# Nanobody variants against a GreA/GreB C-terminal domain protein

The target was the transcription elongation factor GreA/GreB C-terminal domain-containing protein of Falsihalocynthiibacter arcticus.

Target sequence: MALRVSIILLYRRCRFFSGKFVVAFGAEVDVMAEDDTRRTFRIVGEDEADPAHGLIAPYSPLGDALLSAELGSIVEWRKPAGTVDLVIVAIRFP

Starting nanobody, numbered sequentially along the chain: QVQLVESGGGLVQPGGSLRLSCAASGFTGPIVVRGWYRQAPGKQRELVARFDSSGVIKYADSVKGRFTISGDNAKNTVYLQMNSLKPEDTAVYYCNAISLTGSPYTTAERYWGQGTQVTVSS

Here is the predicted structure of the unmutated complex.
């Protein structure tokens, strides 16, 4: 029991798998589009979501695209106007 | 200083072939994505081909079956083999790379070359 709790706590603080930073629930993520436009999003619970302020639910199209993405990878965000490729340029866990 | 230097562009007849090269130098972190984009006059820059460090390759639909992206790790160089060229392929072709940055590597940056002109014309 104690070992399981310690491992879970370490995973939550580090968000570190296979020596790489990945997007997880609660992460703050900076992305860059092909036109060098930068944006910041944070993945939050559904009851805290506020897309106008960059707070997105994990099950939204953008949240789903970002979850488990690695630093430096490209994800596709499907918007009404078409699909936009986003580079993951920073991942933080506030 | 990070540099991406394209070469291999030029004038070619429809149906011809060209091979573009992009040599990378000055990177202090691992390059995790490499690719080619192109921009024709009056159009937005568009993806042509890219691959990541896991070997996943993506091509634009307009070039599938005609273009092949490859790399040479020993020379830190990425190539674009362009076969069956069409006038619609006329554009400036830009090399692109994404590398991990910082100490430790906690950020990533995208880099562009200066471009090489490809013109397909009779």
């Amino acid at each position: 029991m104690a070992l399981r709790v310690s491992i879970i706590l370490l995973y939550r603080r580090c968000r570190f798998f296979s020596g790489k930073f990945v997007v997880a629930f609660g992460a703050e993520v900076d992305v860059m589009a092909e036109d060098d436009t930068r944006r910041t999003f944070r993945i939050v619970g559904e009851d805290e979501a506020d897309p106008a302020h960059g707070l997105i639910a994990p099950y939204s199209p953008l949240g789903d695209a970002l979850l488990s993405a690695e630093l430096g990878s490209i994800v596709e965000w499907r918007k009404p106007a078409g699909t936009v490729d986003l580079v993951i340029v920073a991942i933080r866990f506030p | 200083q990070v540099q991406l230097v394209e070469s291999g562009g030029g004038l070619v007849q429809p149906g011809g072939s060209l091979r573009l090269s992009c040599a990378a130098s000055g990177f202090t972190g691992p390059i995790v994505v490499r690719g080619w984009y192109r921009q024709a006059p009056g159009k937005q820059r568009e993806l042509v081909a890219r691959f990541d460090s896991s070997g996943v390759i993506k091509y634009a639909d307009s070039v599938k079956g005609r273009f092949t992206i490859s790399g040479d790790n020993a020379k830190n160089t990425v190539y674009l083999q362009m076969n069956s060229l069409k006038p619609e392929d006329t554009a400036v072709y830009y090399c692109n790379a994404i590398s991990l940055t910082g100490s430790p590597y906690t950020t990533a940056e995208r880099y562009w070359g200066q471009g090489t002109q490809v013109t397909v014309s009779s």

All structures and effects on binding described here were predicted by computation, not measured in the laboratory.

## 1. V32R

With V32R in CDR1, predicted binding was improved over the starting nanobody. Arg32 rested against target Gly72, as valine had, and formed no salt bridge of its own. Elsewhere, binder Lys58 gained a salt bridge to target Asp85, and binder Thr106 left target Phe21. The local contacts did not explain the gain. This variant became the working design.

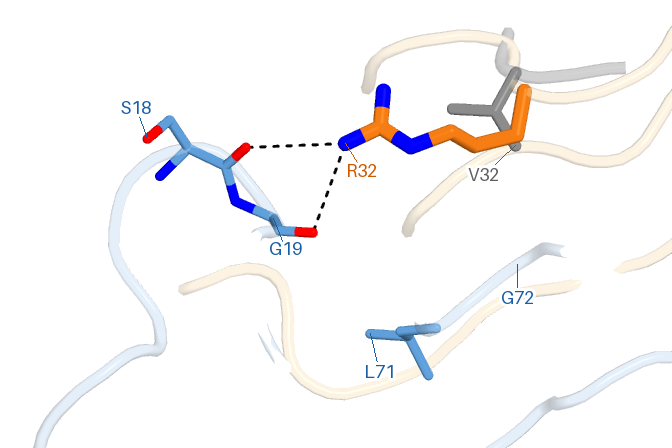
V32R near target Leu71 and Gly72, with the old side chain gray, the new one orange and target residues blue. The close-ups each come from a single predicted structure, whose polar contacts are dashed; the text counts only contacts that most of the models share.

## 2. R32V/S53V/G102F

Computed binding went up with R32V/S53V/G102F, and the pose shifted. The restored Val32 stayed on target Gly72. In CDR2, Ser53 had lacked a steady contact, whereas Val53 packed against target Glu70, Gly72 and Ser73. In CDR3, Phe102 grazed target Leu71, where glycine had made no steady contact.

Binder Val33 also reached target Val87, while binder Tyr37 and Arg50 formed a hydrogen bond and a salt bridge, respectively, to target Glu34. The binder's Lys58 lost target Glu76, and its Ile98 lost Gly72. Added nonpolar packing plausibly helped, although no change was tested alone. All three were carried forward.

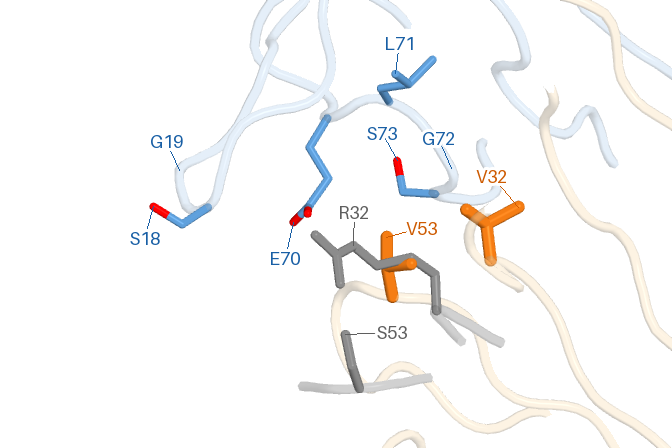
R32V and S53V beside target Glu70, Leu71, Gly72 and Ser73.

## 3. P30F/R110I

Predicted binding was greatly reduced by P30F/R110I. Binder position 30 in CDR1 made no steady contact as either residue. In CDR3, Arg110 had formed a salt bridge with target Asp36 and a hydrogen bond to the backbone of target Ala33. Isoleucine could supply neither and merely lay against target Met32 and Asp36 in a shifted pose. Losing these polar bonds was the likelier cause, though replacing proline might also have altered CDR1. The working design was retained.

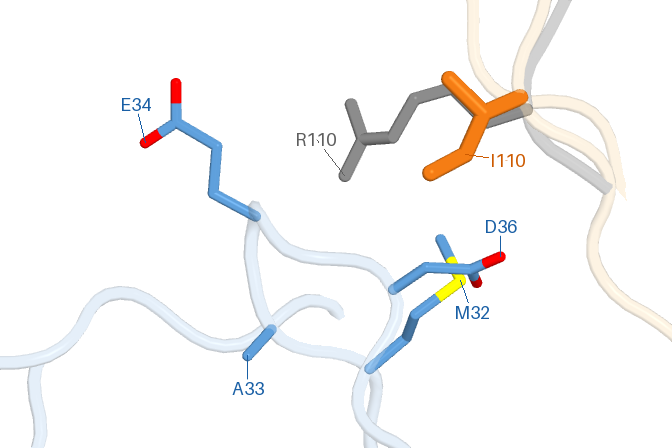
R110I among target Met32, Ala33, Glu34 and Asp36.

## 4. I98V/T106I

The CDR3 pair I98V/T106I was expected to hurt binding and was not adopted. The shorter Val98 still packed against target Met32, and Ile106 met target Ala90 as threonine had. Binder Arg110 added a contact with target Glu34. With the old partners preserved, the contacts gave no clear reason for the decline.

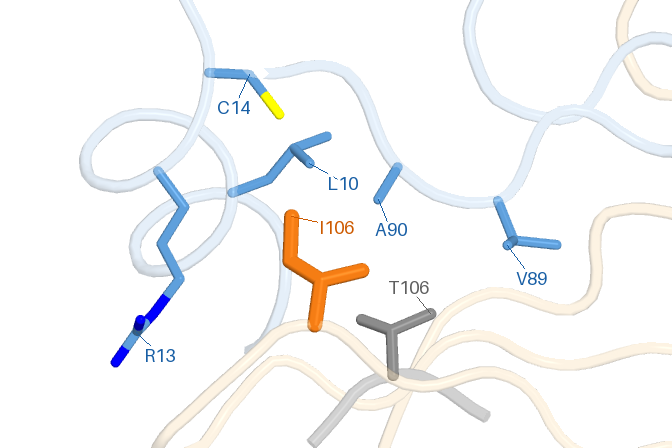
T106I near target Val89 and Ala90.

## 5. T106I

Computed binding also went down with T106I alone, so this change could have accounted for the preceding result. The contact with target Ala90 persisted, leaving the cause unclear. Isoleucine is larger than threonine and lacks its hydroxyl, and either difference might have suited this part of CDR3 poorly. Thr106 was kept.

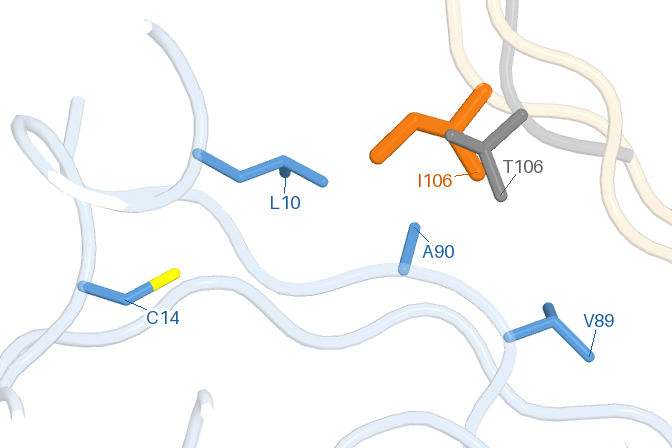
T106I alone, beside target Leu10, Cys14, Val89 and Ala90.

## 6. L100Y

L100Y in CDR3 sharply reduced predicted binding. Leu100 had packed against both Leu71 and Val89 of the target. Tyrosine stayed on Val89 and hydrogen-bonded to its backbone but gave up Leu71, and binder Thr106 lost target Ala90. New contacts from binder Ile98 to target Val87 and from binder Glu109 to target Arg38 did not compensate. A long, polar-tipped ring probably fitted this aliphatic patch badly, and leucine remained.

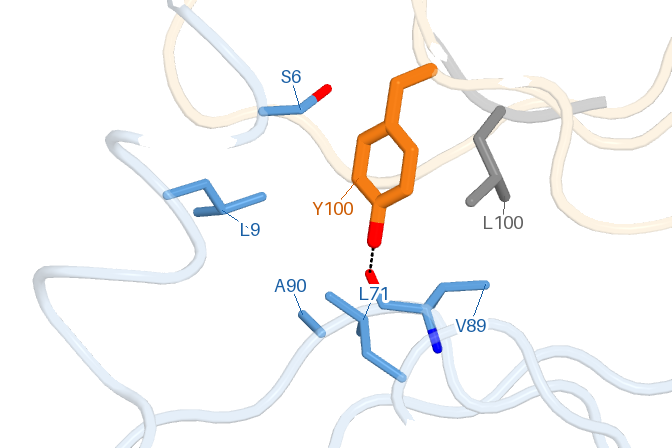
L100Y near target Leu71, Val89 and Ala90.

## 7. V32F/D52Y/R110Q

Computed binding fell steeply with V32F/D52Y/R110Q, and the variant could not be placed on the target with confidence. In the working design, Val32 lay on target Gly72, while CDR2 Asp52 packed against target Ser73 and Ile74 and hydrogen-bonded to the Ile74 backbone. Binder Arg110 paired with target Asp36. Aromatic rings might have crowded the target strand, and glutamine removed the positive charge, but these effects could not be separated. The variant was discarded.

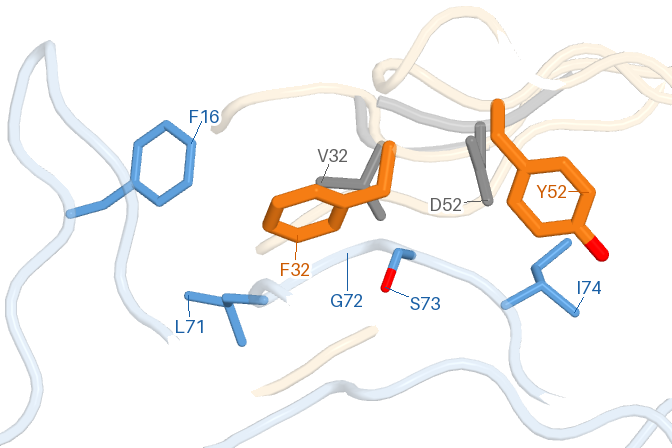
D52Y and V32F laid onto the earlier design's pose, near target Gly72, Ser73 and Ile74.

## 8. L100F/F102Y/T106I

For L100F/F102Y/T106I, all in CDR3, predicted binding was reduced. Phe100 preserved the packing against target Leu71 and Val89. In the shifted pose, however, Tyr102 lost the light contact with Leu71, and Ile106 no longer held target Ala90. A salt bridge from binder Glu109 to target Arg38 appeared. Because T106I was unfavorable by itself, the aromatic changes could not be judged separately. None was kept.

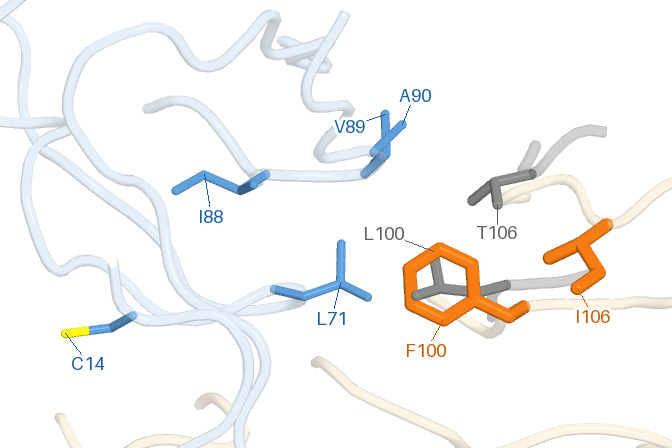
L100F and T106I around target Leu71, Val89 and Ala90.

## 9. V32G/A108I

V32G/A108I was expected to hurt binding severely. Without a side chain, binder position 32 only brushed target Gly72. In CDR3, Ile108 kept alanine's backbone hydrogen bond to target Arg38 and its packing on target Val89, and also reached target Asp30. Binder Ser54 gained a hydrogen bond to target Glu70, but binder Arg50 and Thr106 lost packing on target Asp85 and Ala90, respectively. Lost packing in CDR1, or nonpolar bulk beside a carboxylate, could have been responsible. The working design stood.

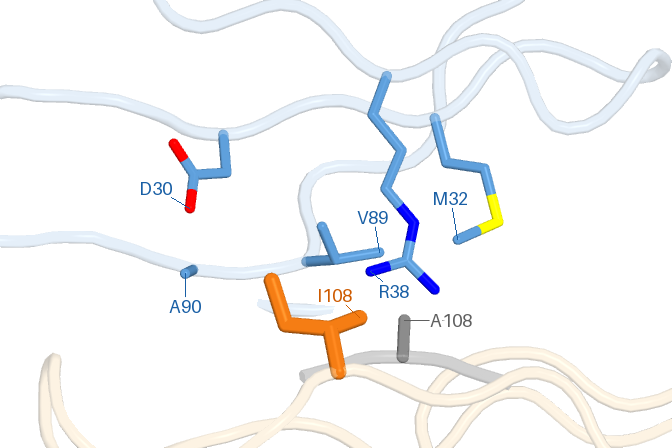
A108I among target Asp30, Arg38 and Val89.

## 10. E109Q

Predicted binding was essentially unchanged by E109Q in CDR3. Glu109 had been only marginally in contact with target Arg38, and glutamine made no steady contact. The charge apparently contributed little in this pose. Glutamate was retained.

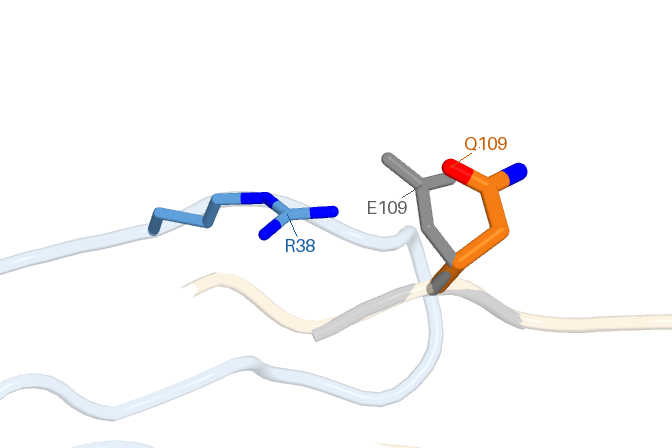
E109Q near target Arg38.

## 11. L100I/A108G

L100I/A108G in CDR3 was expected to help binding. Ile100 packed against target Leu71 and Val89, as leucine had. Gly108 gave up alanine's contact with Val89 but kept the hydrogen bond to target Arg38, which needed only the binder's backbone. Binder Ile98 gained target Val87, and binder Glu109 formed a salt bridge with Arg38. Binder Arg110 lost packing against target Asp36 while remaining charge-paired with it.

A branched residue and a flexible glycine might have let the loop seat better. The new contacts alone were not a sufficient explanation, since they had also appeared with L100Y. Both changes entered the working design.

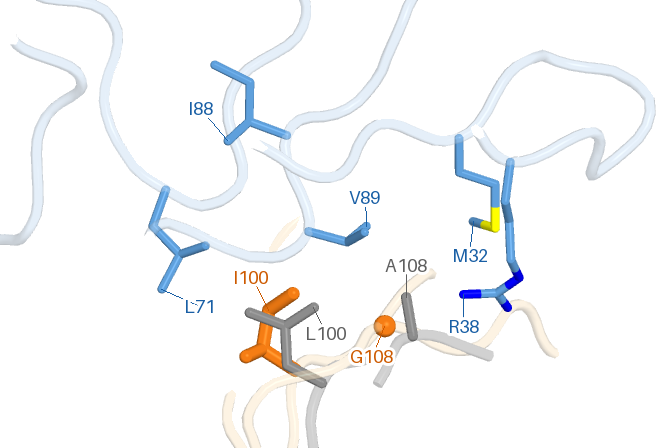
L100I and A108G near target Arg38, Leu71 and Val89.

## 12. V53T/E109L

Computed binding went down with V53T/E109L. Threonine, similar in shape to valine but more polar, kept binder position 53 on target Gly72 but lost Glu70 and Ser73. Leu109 could not form the salt bridge to target Arg38 and only skimmed that residue and Met32. Binder Thr106 and Arg110 also lost packing on target Ala90 and Met32, respectively, despite some new packing nearby. Either change might have contributed, and neither was adopted.

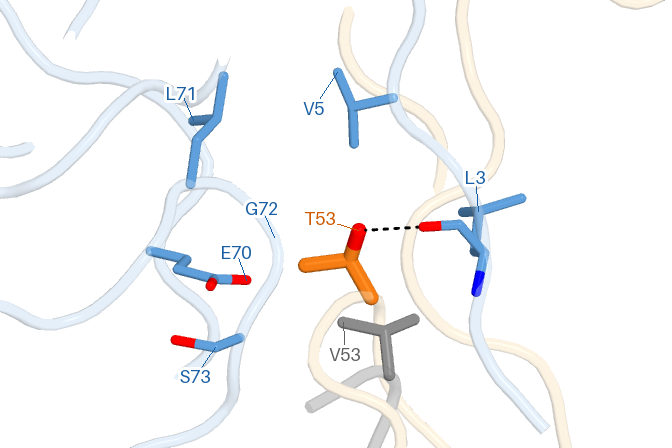
V53T beside target Glu70, Gly72 and Ser73.

## 13. R50T/T107N/E109D

A large drop in predicted binding followed R50T/T107N/E109D. CDR2 Arg50 had formed salt bridges with target Glu34 and Asp85 and packed against target Ile74. The short, neutral threonine retained only a faint contact with Ile74. In CDR3, Asn107 hydrogen-bonded to target Asp30 and packed against target Val89 and Ala90, engaging more closely than threonine had, while Asp109 preserved the salt bridge to target Arg38. This pattern pointed to the loss of Arg50, although it was not isolated. The working design was kept.

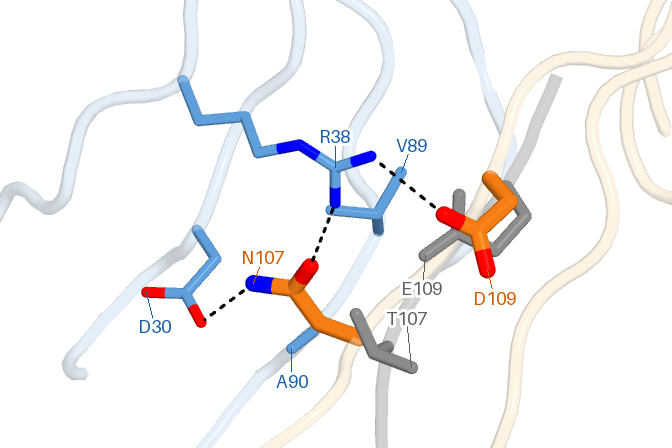
T107N and E109D near target Asp30, Arg38, Val89 and Ala90.

## 14. D52V

D52V in CDR2 lowered computed binding markedly and was rejected. Valine still packed against target Ile74 but lost both the hydrogen bond to its backbone and the contact with target Ser73. The pose shifted, with binder Val53 leaving target Glu70 and Gly72 and binder Arg50 losing packing on target Asp85. Aspartate can accept a hydrogen bond from a backbone amide, as valine's side chain cannot, and probably held CDR2 in register with the target strand.

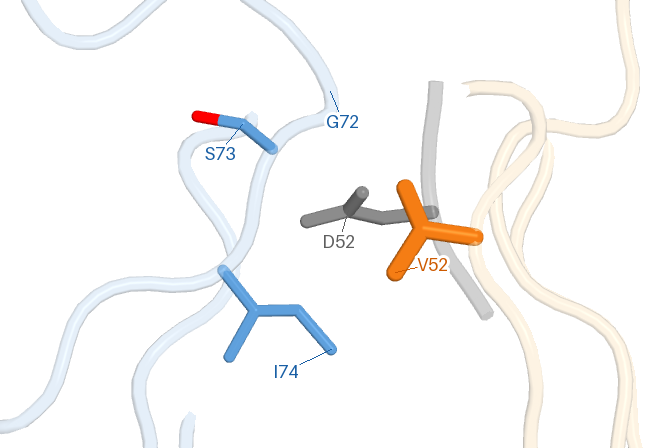
D52V against target Gly72, Ser73 and Ile74.

## 15. S54A/T106I/E109R

Predicted binding was reduced with S54A/T106I/E109R. CDR2 position 54 stayed at the fringe of target Glu70 and Ser73, and Ile106 remained on target Ala90. Arg109 replaced the salt bridge to target Arg38 with a glancing contact between like charges. Binder Arg110 gained packing on target Glu34 and Asp36. The charge reversal and the previously unfavorable T106I were both plausible causes, and the variant was set aside.

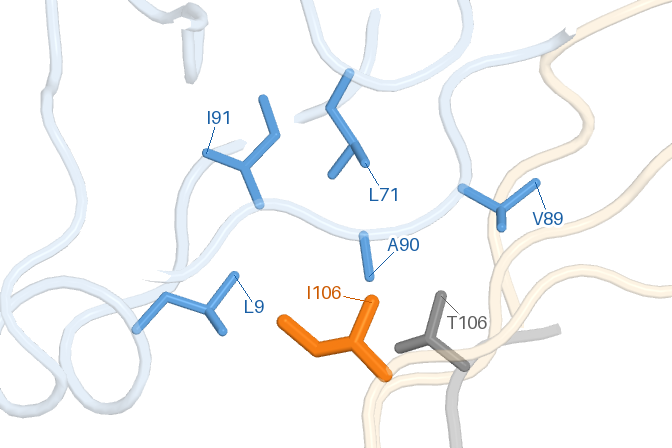
T106I near target Leu71, Val89 and Ala90.

## 16. I100M/F102Y/R110W

The CDR3 combination I100M/F102Y/R110W was expected to hurt binding greatly. Met100 kept target Leu71 and Val89, but Tyr102 lost phenylalanine's packing on Leu71. Trp110 spread over target Met32, Ala33, Glu34 and Val87, without arginine's bonds to Asp36 and the Ala33 backbone. The pose shifted, and binder Tyr37 and Arg50 released target Glu34. New salt bridges from binder Arg45 to Glu34 and from Arg50 to target Glu76 did not make up the loss. Broader packing seemed a poor substitute for the polar bonds, and the changes were not kept.

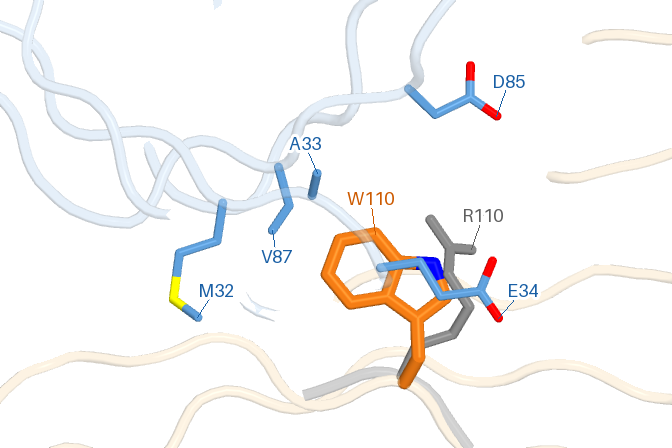
R110W near target Met32, Ala33, Glu34 and Val87, with the old binder laid onto the new pose.

## Final design and target preferences

The best design was variant 11, which differed from the start by S53V/L100I/G102F/A108G. Its predicted binding was far better than that of the starting nanobody, and its interface was modelled with confidence.

Final sequence: QVQLVESGGGLVQPGGSLRLSCAASGFTGPIVVRGWYRQAPGKQRELVARFDVSGVIKYADSVKGRFTISGDNAKNTVYLQMNSLKPEDTAVYYCNAISITFSPYTTGERYWGQGTQVTVSS

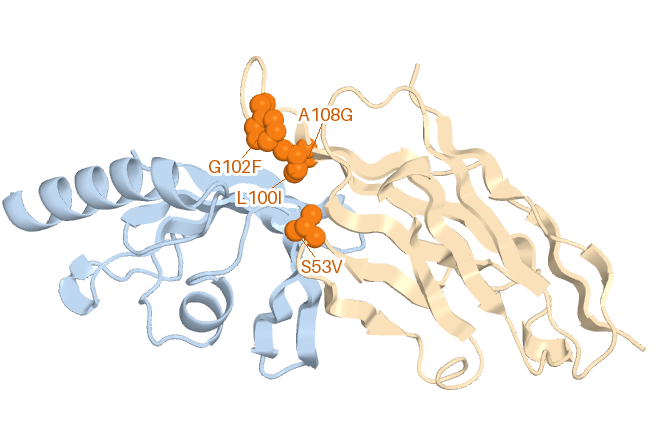
The final complex, with the target pale blue, the binder pale orange and side chains that differ from the start as orange spheres.

The predictions favored polar anchors around a largely nonpolar strand surface. On the binder, Arg50 paired with target Glu34 and Asp85, supported by Tyr37 and Lys58. Asp52 bonded to the target's Ile74 backbone, and Arg110 to its Asp36 and Ala33 backbone. Every variant replacing binder Arg50, Asp52 or Arg110 fared far worse, though only Asp52 was tested alone. An acidic residue at binder position 109 complemented target Arg38 but appeared dispensable in an earlier design.

For packing, the predictions favored compact aliphatic binder residues: Val32 and Val53 at target Gly72, Val33 and Ile98 at target Val87, and Ile100 across target Leu71 and Val89. They also favored Phe102 beside target Leu71, Thr106 on target Ala90 and a small residue at binder position 108, whose backbone bonded to target Arg38. They argued against tyrosine at binder position 100, isoleucine at 106, and trading a polar anchor for hydrophobic bulk.